# Designing a nanobody against an archaeal Toprim domain protein

An arginine on a target helix, with more basic residues on one side and a pair of leucines on the other, is the landmark of this site. The target is a Toprim domain-containing protein from a Candidatus Bathyarchaeota archaeon, and the binder is a 112-residue nanobody (VHH). Every structure and outcome here came from prediction, not from an assay.

Target sequence: MNLKRDREQAIAELSLLLREAEETVDTVLVEGARDVEALKSLGYRGQIEVISRHEAHTTLAEKVAERGGTVLILSDFDREGKRINREMLLLLESMGVRVEADMRRRIGRLMATLGTRAVEDLDNIAGI

Starting nanobody: EVQLVESGGGLVQAGGSLRLSCVASGIDIGLDELAWYRQPPGNERDWVATIILRQTEYADSVKGRFTVSRDNAKNTLYLQMNSLEPEDTATYYCWDDDEEIWGQGTLVTVSS

Predicted complex (target, then binder):
């Protein structure tokens, strides 16, 4: 199998998921500014909020809940990022916010195909 | 030591039902993202279903026939499998995504 073609297919599928997110998700949460840049480079034009390491997660969840709508959590897919995902998921759902967990899972599977657990790597991997 | 142990597999005729269990020990599965995968004979491990909090998702091939659920008091993940088909024959594995651990699997054989 042509590895370059498999990577290109995964990148195309990721781009399609991000376009779907623009129509179904009101806020995307990421871990840092480089993740914001990566998502924007892949064409995501929706609202992105950063999960600051210096801000209590409850404070961020309250801000996101005031905005309302559906949230996609795109913390990284390493152990720390998965812990952040679970904590934010709990907080947001306790505040009545809908969280799009399936889209995160589908993105994670594509990122594994691309050989990364870090969202910030995606623009570099896609050749942008 | 953290372990996931599947049970409930066996031989069943097409159209039948089976309920798989995955009991966790050494951890509290609590709010973990949990999933079922299956590996048909001679094939790769395929995703079947995922549960996180109240949200569930299913592979297209099992939608409407399989139901994933959890009982946190028993520290157990379940897979209810109805309307079984021969193509459902596989070793079924539970996966705890937060802990990144697999169970050892339970074999389901669906005869026609």
């Amino acid at each position: 199998m042509n590895l370059k073609r498999d990577r290109e297919q995964a990148i195309a599928e990721l781009s399609l998921l991000l376009r779907e997110a623009e129509e179904t998700v009101d806020t995307v949460l990421v871990e840092g500014a480089r993740d914001v840049e990566a998502l924007k480079s892949l064409g995501y034009r929706g609202q992105i909020e950063v999960i600051s390491r210096h801000e209590a997660h409850t404070t961020l969840a309250e801000k996101v809940a005031e905005r309302g709508g559906t949230v996609l959590i795109l913390s990284d897919f390493d152990r720390e990022g998965k812990r952040i995902n679970r904590e934010m998921l709990l907080l947001l759902e306790s505040m009545g916010v809908r969280v799009e967990a399936d889209m995160r899972r589908r993105i994670g599977r594509l990122m594994a195909t691309l050989g990364t657990r870090a969202v910030e790597d995606l623009d570099n991997i896609a050749g942008i | 030591e953290v372990q996931l142990v599947e049970s409930g597999g066996g031989l069943v005729q097409a159209g039948g039902s089976l309920r798989l269990s995955c009991v966790a020990s050494g951890i509290d599965i609590g709010l973990d993202e949990l999933a079922w995968y299956r590996q048909p004979p001679g094939n790769e491990r395929d995703w079947v279903a995922t549960i996180i909090l109240r949200q569930t998702e299913y592979a297209d091939s099992v939608k409407g026939r399989f139901t994933v659920s959890r009982d946190n008091a028993k520290n157990t993940l379940y897979l209810q499998m109805n309307s079984l088909e021969p193509e459902d024959t596989a070793t079924y594995y539970c996966w705890d995504d937060d802990e990144e651990i697999w169970g050892q699997g339970t074999l389901v054989t669906v005869s026609s």

Numbering is sequential along each chain and follows no antibody scheme. Mutations are always in the binder, and each candidate was built on and compared with the working design, the best one up to that point. The starting nanobody could not be placed on the target with confidence.

## 1. D32T/D97N/D98K

D32T/D97N/D98K was disfavored by the calculation. It removed acids from CDR1 and CDR3 and added a lysine, making the binder more positive. Neither version had a reliable pose, so contacts could not explain the result.

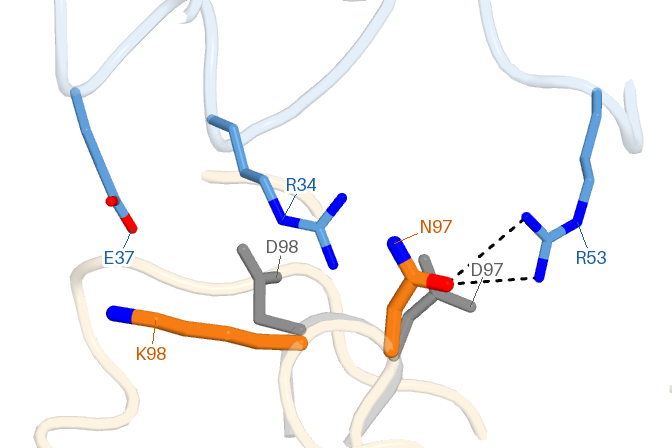
D97N and D98K with target Arg34, Glu37 and Arg53, the old binder laid onto the new pose; in the close-ups, old side chains are gray, new ones orange and target residues blue. The close-ups each come from a single predicted structure, whose polar contacts are dashed; the text goes by what most predictions agree on, which may be fewer bonds.

## 2. D98E

With D98E alone, the calculation showed no real preference. The longer CDR3 acid did appear in a defined pose, forming a salt bridge with target Arg86 and a backbone hydrogen bond to target Arg79. A carboxylate suits such basic surroundings, but these contacts brought no overall gain, and the starting sequence remained the working design.

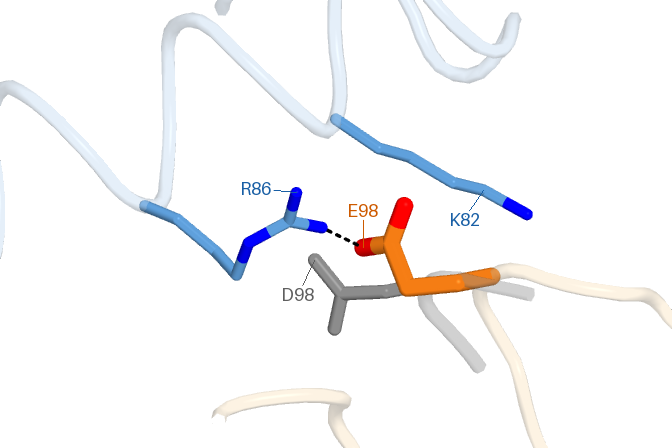
D98E with target Lys82 and Arg86.

## 3. L31E/T50I/R54T

The calculation disfavored L31E/T50I/R54T. A CDR1 leucine became an acid, while CDR2 gained a hydrophobic side chain and lost an arginine. The pose was uncertain before and after, leaving no basis for blaming any one mutation.

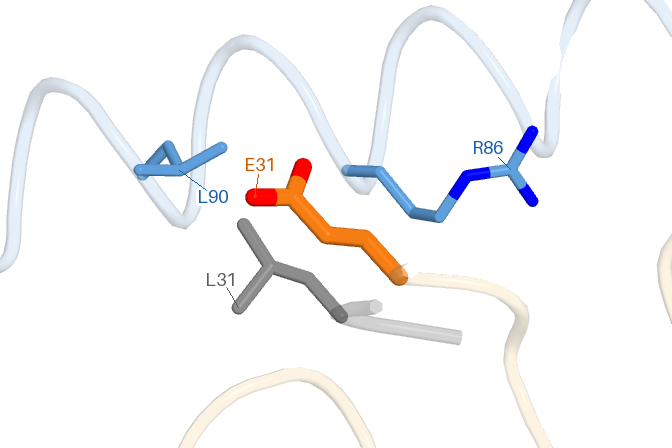
L31E with target Arg86 and Leu90.

## 4. E99Y

E99Y, which exchanged a CDR3 acid for an aromatic ring, was disfavored. Losing negative charge may have been costly against a basic site, though without a dependable pose for either version that was only a guess.

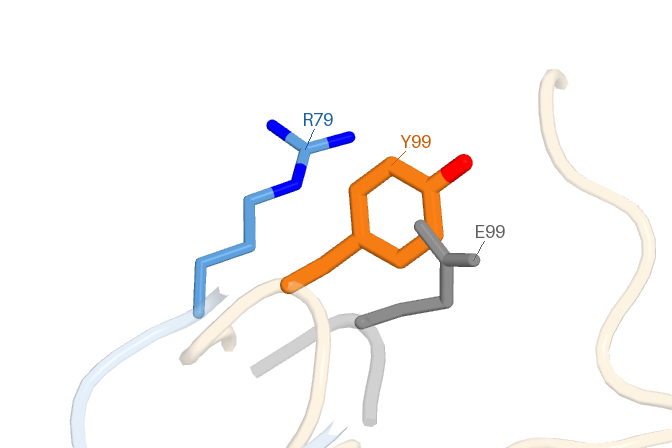
E99Y with target Arg79.

## 5. L53I

L53I was favored by the calculation and became the working design. The binder now had a defined pose, with Ile53 of CDR2 resting against Leu89 on a target helix. Both leucine and isoleucine are hydrophobic, but isoleucine branches closer to the backbone. That change of shape may have helped the loop settle, although there were no reliable Leu53 contacts to compare.

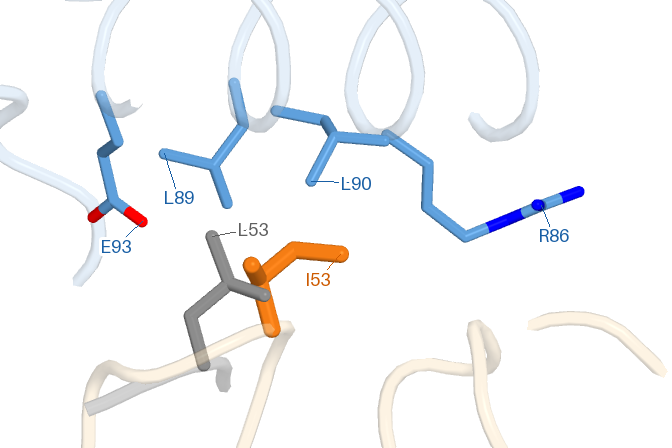
L53I with target Arg86, Leu89, Leu90 and Glu93.

## 6. D32Y/E57L/D98E

The calculation strongly favored D32Y/E57L/D98E, and all three mutations were carried forward. In CDR2, binder Glu57 had been pressed against target Asp102, putting two negative charges together. Leu57 removed that repulsion, kept the contact and also reached target Ala101.

In CDR3, Glu98 retained the salt bridge that Asp98 had made with target Arg86, while its close packing shifted from Arg86 to target Lys82. In CDR1, Tyr32 only grazed Arg86, as Asp32 had. Relief of the charge clash was the most obvious explanation, but the three mutations arrived together and their shares could not be separated.

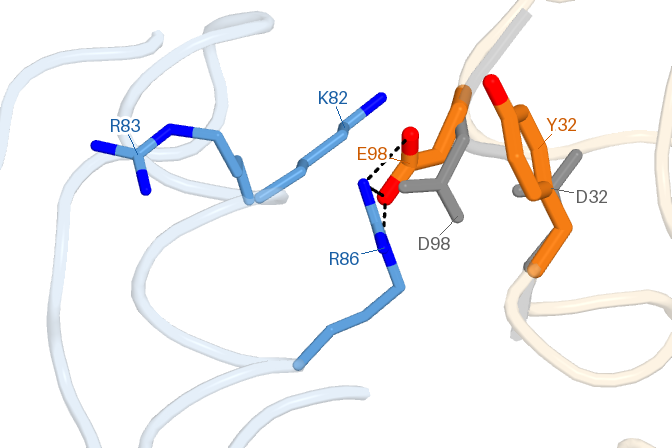
D98E and D32Y with target Lys82, Arg83 and Arg86.

## 7. L57V

L57V was strongly disfavored. Valine still touched target Asp102 but no longer reached Ala101. Other binder residues shifted too: Ile52 left target Leu89 for Ala101, and Leu31 came against target Leu90. Since valine is also uncharged and hydrophobic, this position seemed to need leucine's length or shape as well.

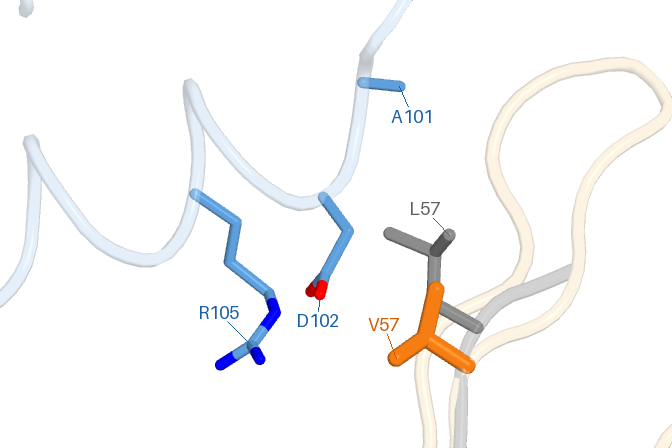
L57V with target Ala101, Asp102 and Arg105.

## 8. Q55R/L57N/E100S

Q55R/L57N/E100S was disfavored by a wide margin, and the model could no longer place the binder reliably. In the working design, Gln55 of CDR2 hydrogen-bonded to target Glu93 and to the backbone of target Val99, while Leu57 covered target Ala101 and Asp102. Binder Glu100, in CDR3, formed salt bridges with target Lys82 and Arg117.

Serine could not replace those salt bridges, asparagine made position 57 polar, and arginine lacked glutamine's compact amide. Any of these could have contributed.

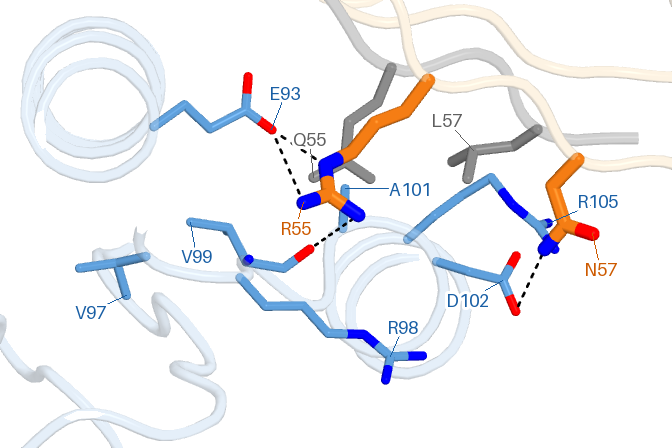
Q55R and L57N with target Glu93, Val97, Arg98, Val99, Ala101, Asp102 and Arg105.

## 9. I53Y/Q55W/L57A

The calculation went heavily against I53Y/Q55W/L57A, which also left the pose uncertain. All three mutations were in CDR2. Tyrosine put a large ring where Ile53 had lain against target Leu89 and Leu90, tryptophan replaced the hydrogen-bonding amide of Gln55, and alanine cut away most of Leu57. Crowding at the first two positions and a gap at the third were plausible causes, but none was tested alone.

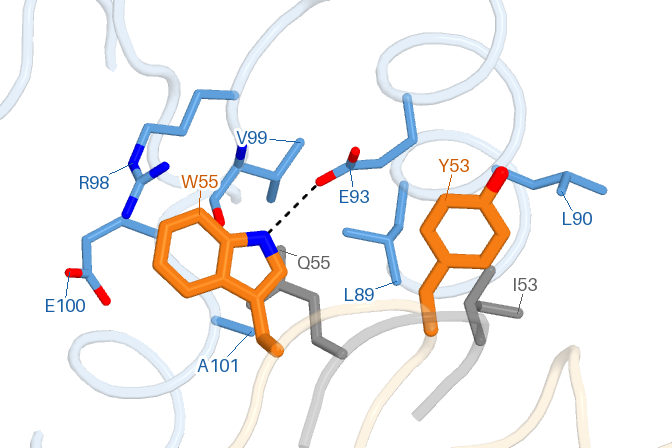
Q55W and I53Y with target Leu89, Leu90, Glu93, Arg98, Val99, Glu100 and Ala101.

## 10. Y32F/D97K/E100Y

Y32F/D97K/E100Y was sharply disfavored and gave no trustworthy pose. Binder Asp97 had held target Lys82 through a salt bridge and a backbone hydrogen bond, and binder Glu100 had paired with the same lysine and with target Arg117. Reversing one charge and erasing the other probably undid this network. Y32F removed only a hydroxyl from a residue at the fringe of target Arg86, making it a less likely cause, though not an excluded one.

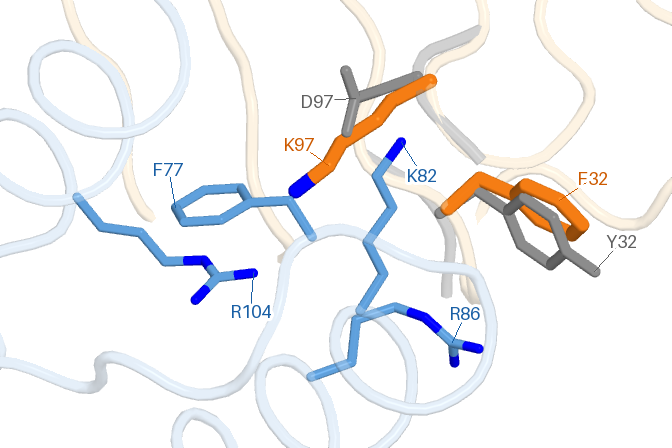
D97K and Y32F with target Phe77, Lys82, Arg86 and Arg104, the variant laid onto the earlier design's pose.

## 11. E100H

On its own, E100H was strongly disfavored by the calculation. The salt bridges to target Lys82 and Arg117 disappeared, and histidine merely brushed Lys82. A new backbone hydrogen bond between binder Leu31 and target Arg86 did not compensate. This single mutation gave good reason to infer that position 100 needed a negative charge, which a mostly neutral histidine could not supply.

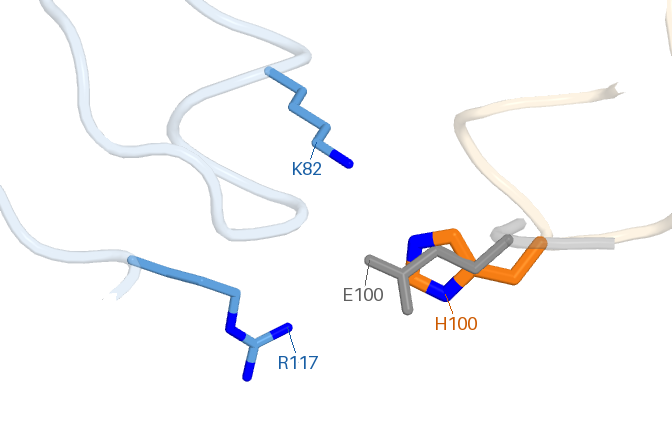
E100H with target Lys82 and Arg117.

## 12. Y32W/Q55T/E100G

The calculation disfavored Y32W/Q55T/E100G, again by a large margin. Trp32 made no more than the marginal contact with target Arg86 that tyrosine had. Thr55 kept a hydrogen bond to target Glu93 but lost the one to the backbone of target Val99, presumably being too short to span both. Gly100 gave up both salt bridges and had no lasting contact with the target. That loss agreed with E100H, although the other mutations may have added to the cost.

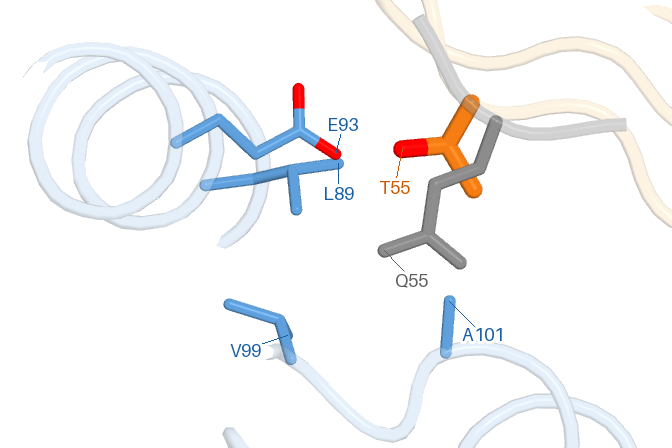
Q55T with target Leu89, Glu93, Val99 and Ala101.

## 13. I29V/T56K/E99D

I29V/T56K/E99D was favored and became the new working design. Neither position 29 in CDR1 nor position 56 in CDR2 touched the target consistently, before or after. In CDR3, Asp99 kept the salt bridge that Glu99 had made with target Arg79.

The new contacts appeared elsewhere: binder Ile52 settled against target Arg86, and binder Arg54 gained a backbone hydrogen bond to target Glu93. The benefit may therefore have come from a small change in how the loops sat, and no single mutation could be credited.

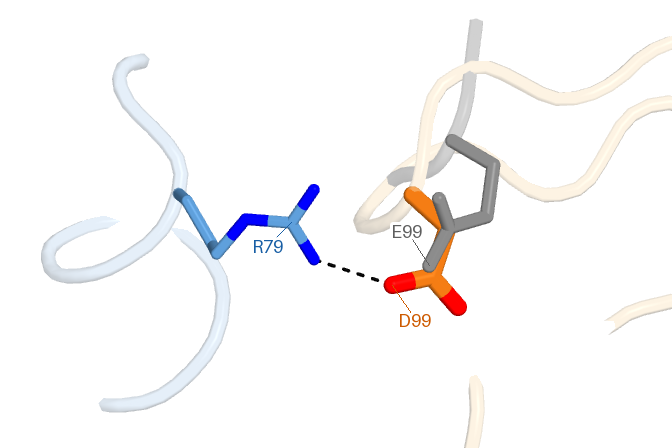
E99D with target Arg79.

## 14. Y32I/I52T/E98K

Y32I/I52T/E98K was heavily disfavored, and the defined pose was lost. All three original residues had met target Arg86. Tyr32 by now lay against it, Ile52 contacted both it and target Leu89, and Glu98 formed a salt bridge with it while leaning on target Arg83. Lysine at 98 would bring positive charge toward two arginines, and the other mutations reduced the surface available for packing. Both effects could have mattered.

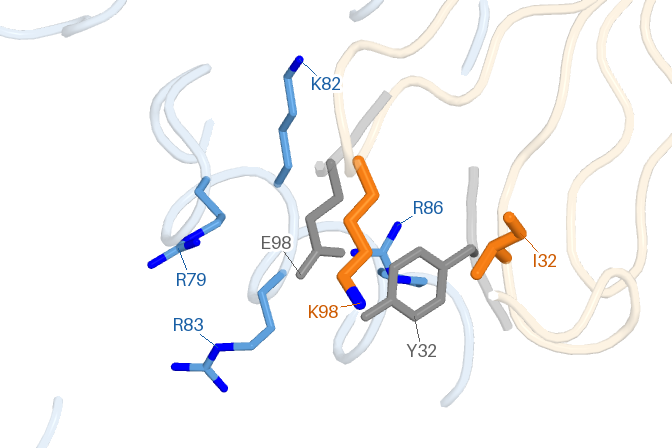
E98K and Y32I with target Arg79, Lys82, Arg83 and Arg86.

## 15. L31Q/R54L/L57R

The calculation strongly disfavored L31Q/R54L/L57R, for which no reliable pose emerged. Binder Leu31 had only skimmed target Arg86 and Leu90. Arg54 had made a backbone hydrogen bond to target Glu93, though its charge may also have suited that acid. Arginine at 57 might seem a natural partner for target Asp102, but it sacrificed leucine's fit over Ala101 and added a positive charge in the neighborhood of target Arg105. The contribution of each mutation remained unresolved.

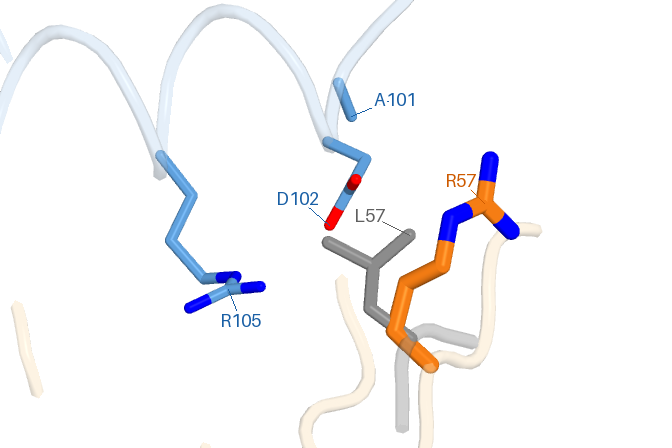
L57R with target Ala101, Asp102 and Arg105.

## 16. I53S

I53S was neither favored nor disfavored, so Ile53 stayed. Serine gave up the packing against target Leu89 and Leu90 and hydrogen-bonded to target Glu93 instead. Binder Leu31 moved against Leu90, while Ile52 lost its contact with target Arg86. These exchanges apparently balanced, suggesting that position 53 did not strictly need a hydrophobic side chain.

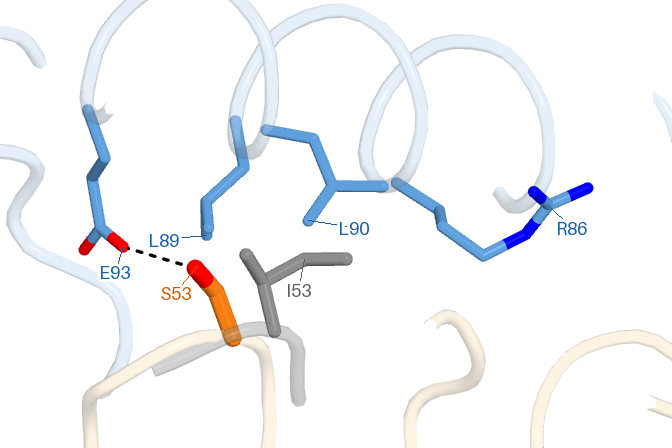
I53S with target Arg86, Leu89, Leu90 and Glu93.

## 17. E33D/I53W/D99E

E33D/I53W/D99E was strongly disfavored by the calculation. The light contact at CDR1 position 33 moved from target Asn85 to Arg86, and Glu99 preserved the salt bridge with target Arg79. Trp53 touched target Leu89, Leu90 and Glu93, and binder Gln55 also came to rest against Glu93.

However, the two contacts gained in candidate 13 were lost: binder Ile52 with Arg86, and the backbone hydrogen bond of binder Arg54 with Glu93. The bulky tryptophan may have displaced CDR2, or the return to Glu99 may have undone the earlier adjustment.

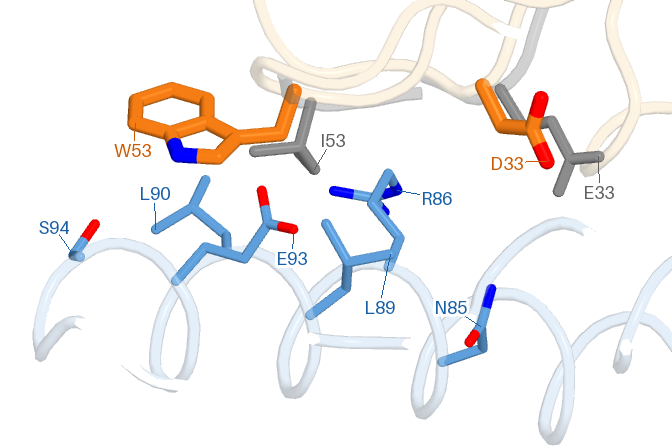
I53W and E33D with target Asn85, Arg86, Leu89, Leu90, Glu93 and Ser94.

## What this target wants from a binder

The best design overall was candidate 13, carrying I29V/D32Y/L53I/T56K/E57L/D98E/E99D. The calculation strongly favored it over the start, and its interface was predicted with confidence.

Final nanobody: EVQLVESGGGLVQAGGSLRLSCVASGIDVGLYELAWYRQPPGNERDWVATIIIRQKLYADSVKGRFTVSRDNAKNTLYLQMNSLEPEDTATYYCWDDEDEIWGQGTLVTVSS

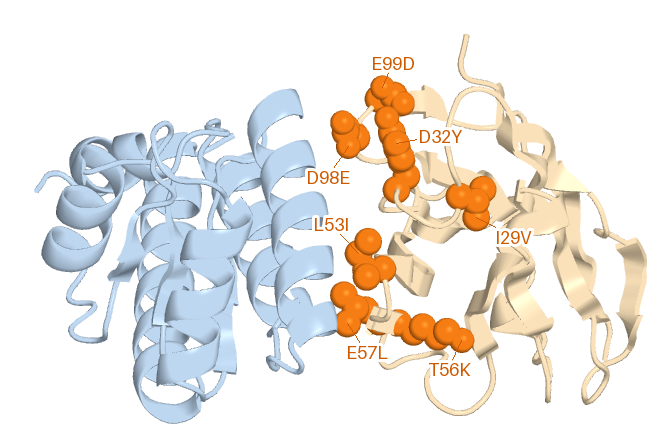
The whole final complex, with the target pale blue, the binder pale orange and side chains that differ from the start as orange spheres.

The predictions favored an acidic CDR3 facing the target's basic residues. Binder Asp97 paired with Lys82, Glu98 with Arg86, Asp99 with Arg79, and Glu100 with both Lys82 and Arg117. The case was clearest for Glu100, where a single substitution was very costly.

In CDR2, they favored hydrophobic side chains of moderate size around a hydrogen-bonding glutamine. Leu57 covered target Ala101 and Asp102, and even valine was a poor substitute. Ile52 and Ile53 lay along target Arg86, Leu89 and Leu90, although serine did about as well at 53. Gln55 linked target Glu93 to the backbone of target Val99, and Arg54 added a backbone hydrogen bond to Glu93. Outside these loops, binder Tyr32 rested against target Arg86 and framework Trp47 against target Arg105.

The predictions argued against removing or reversing the CDR3 charges and against shortening Leu57. An acid at 57 and large aromatic residues at 53 or 55 also looked best avoided, though that evidence came only from candidates with several mutations.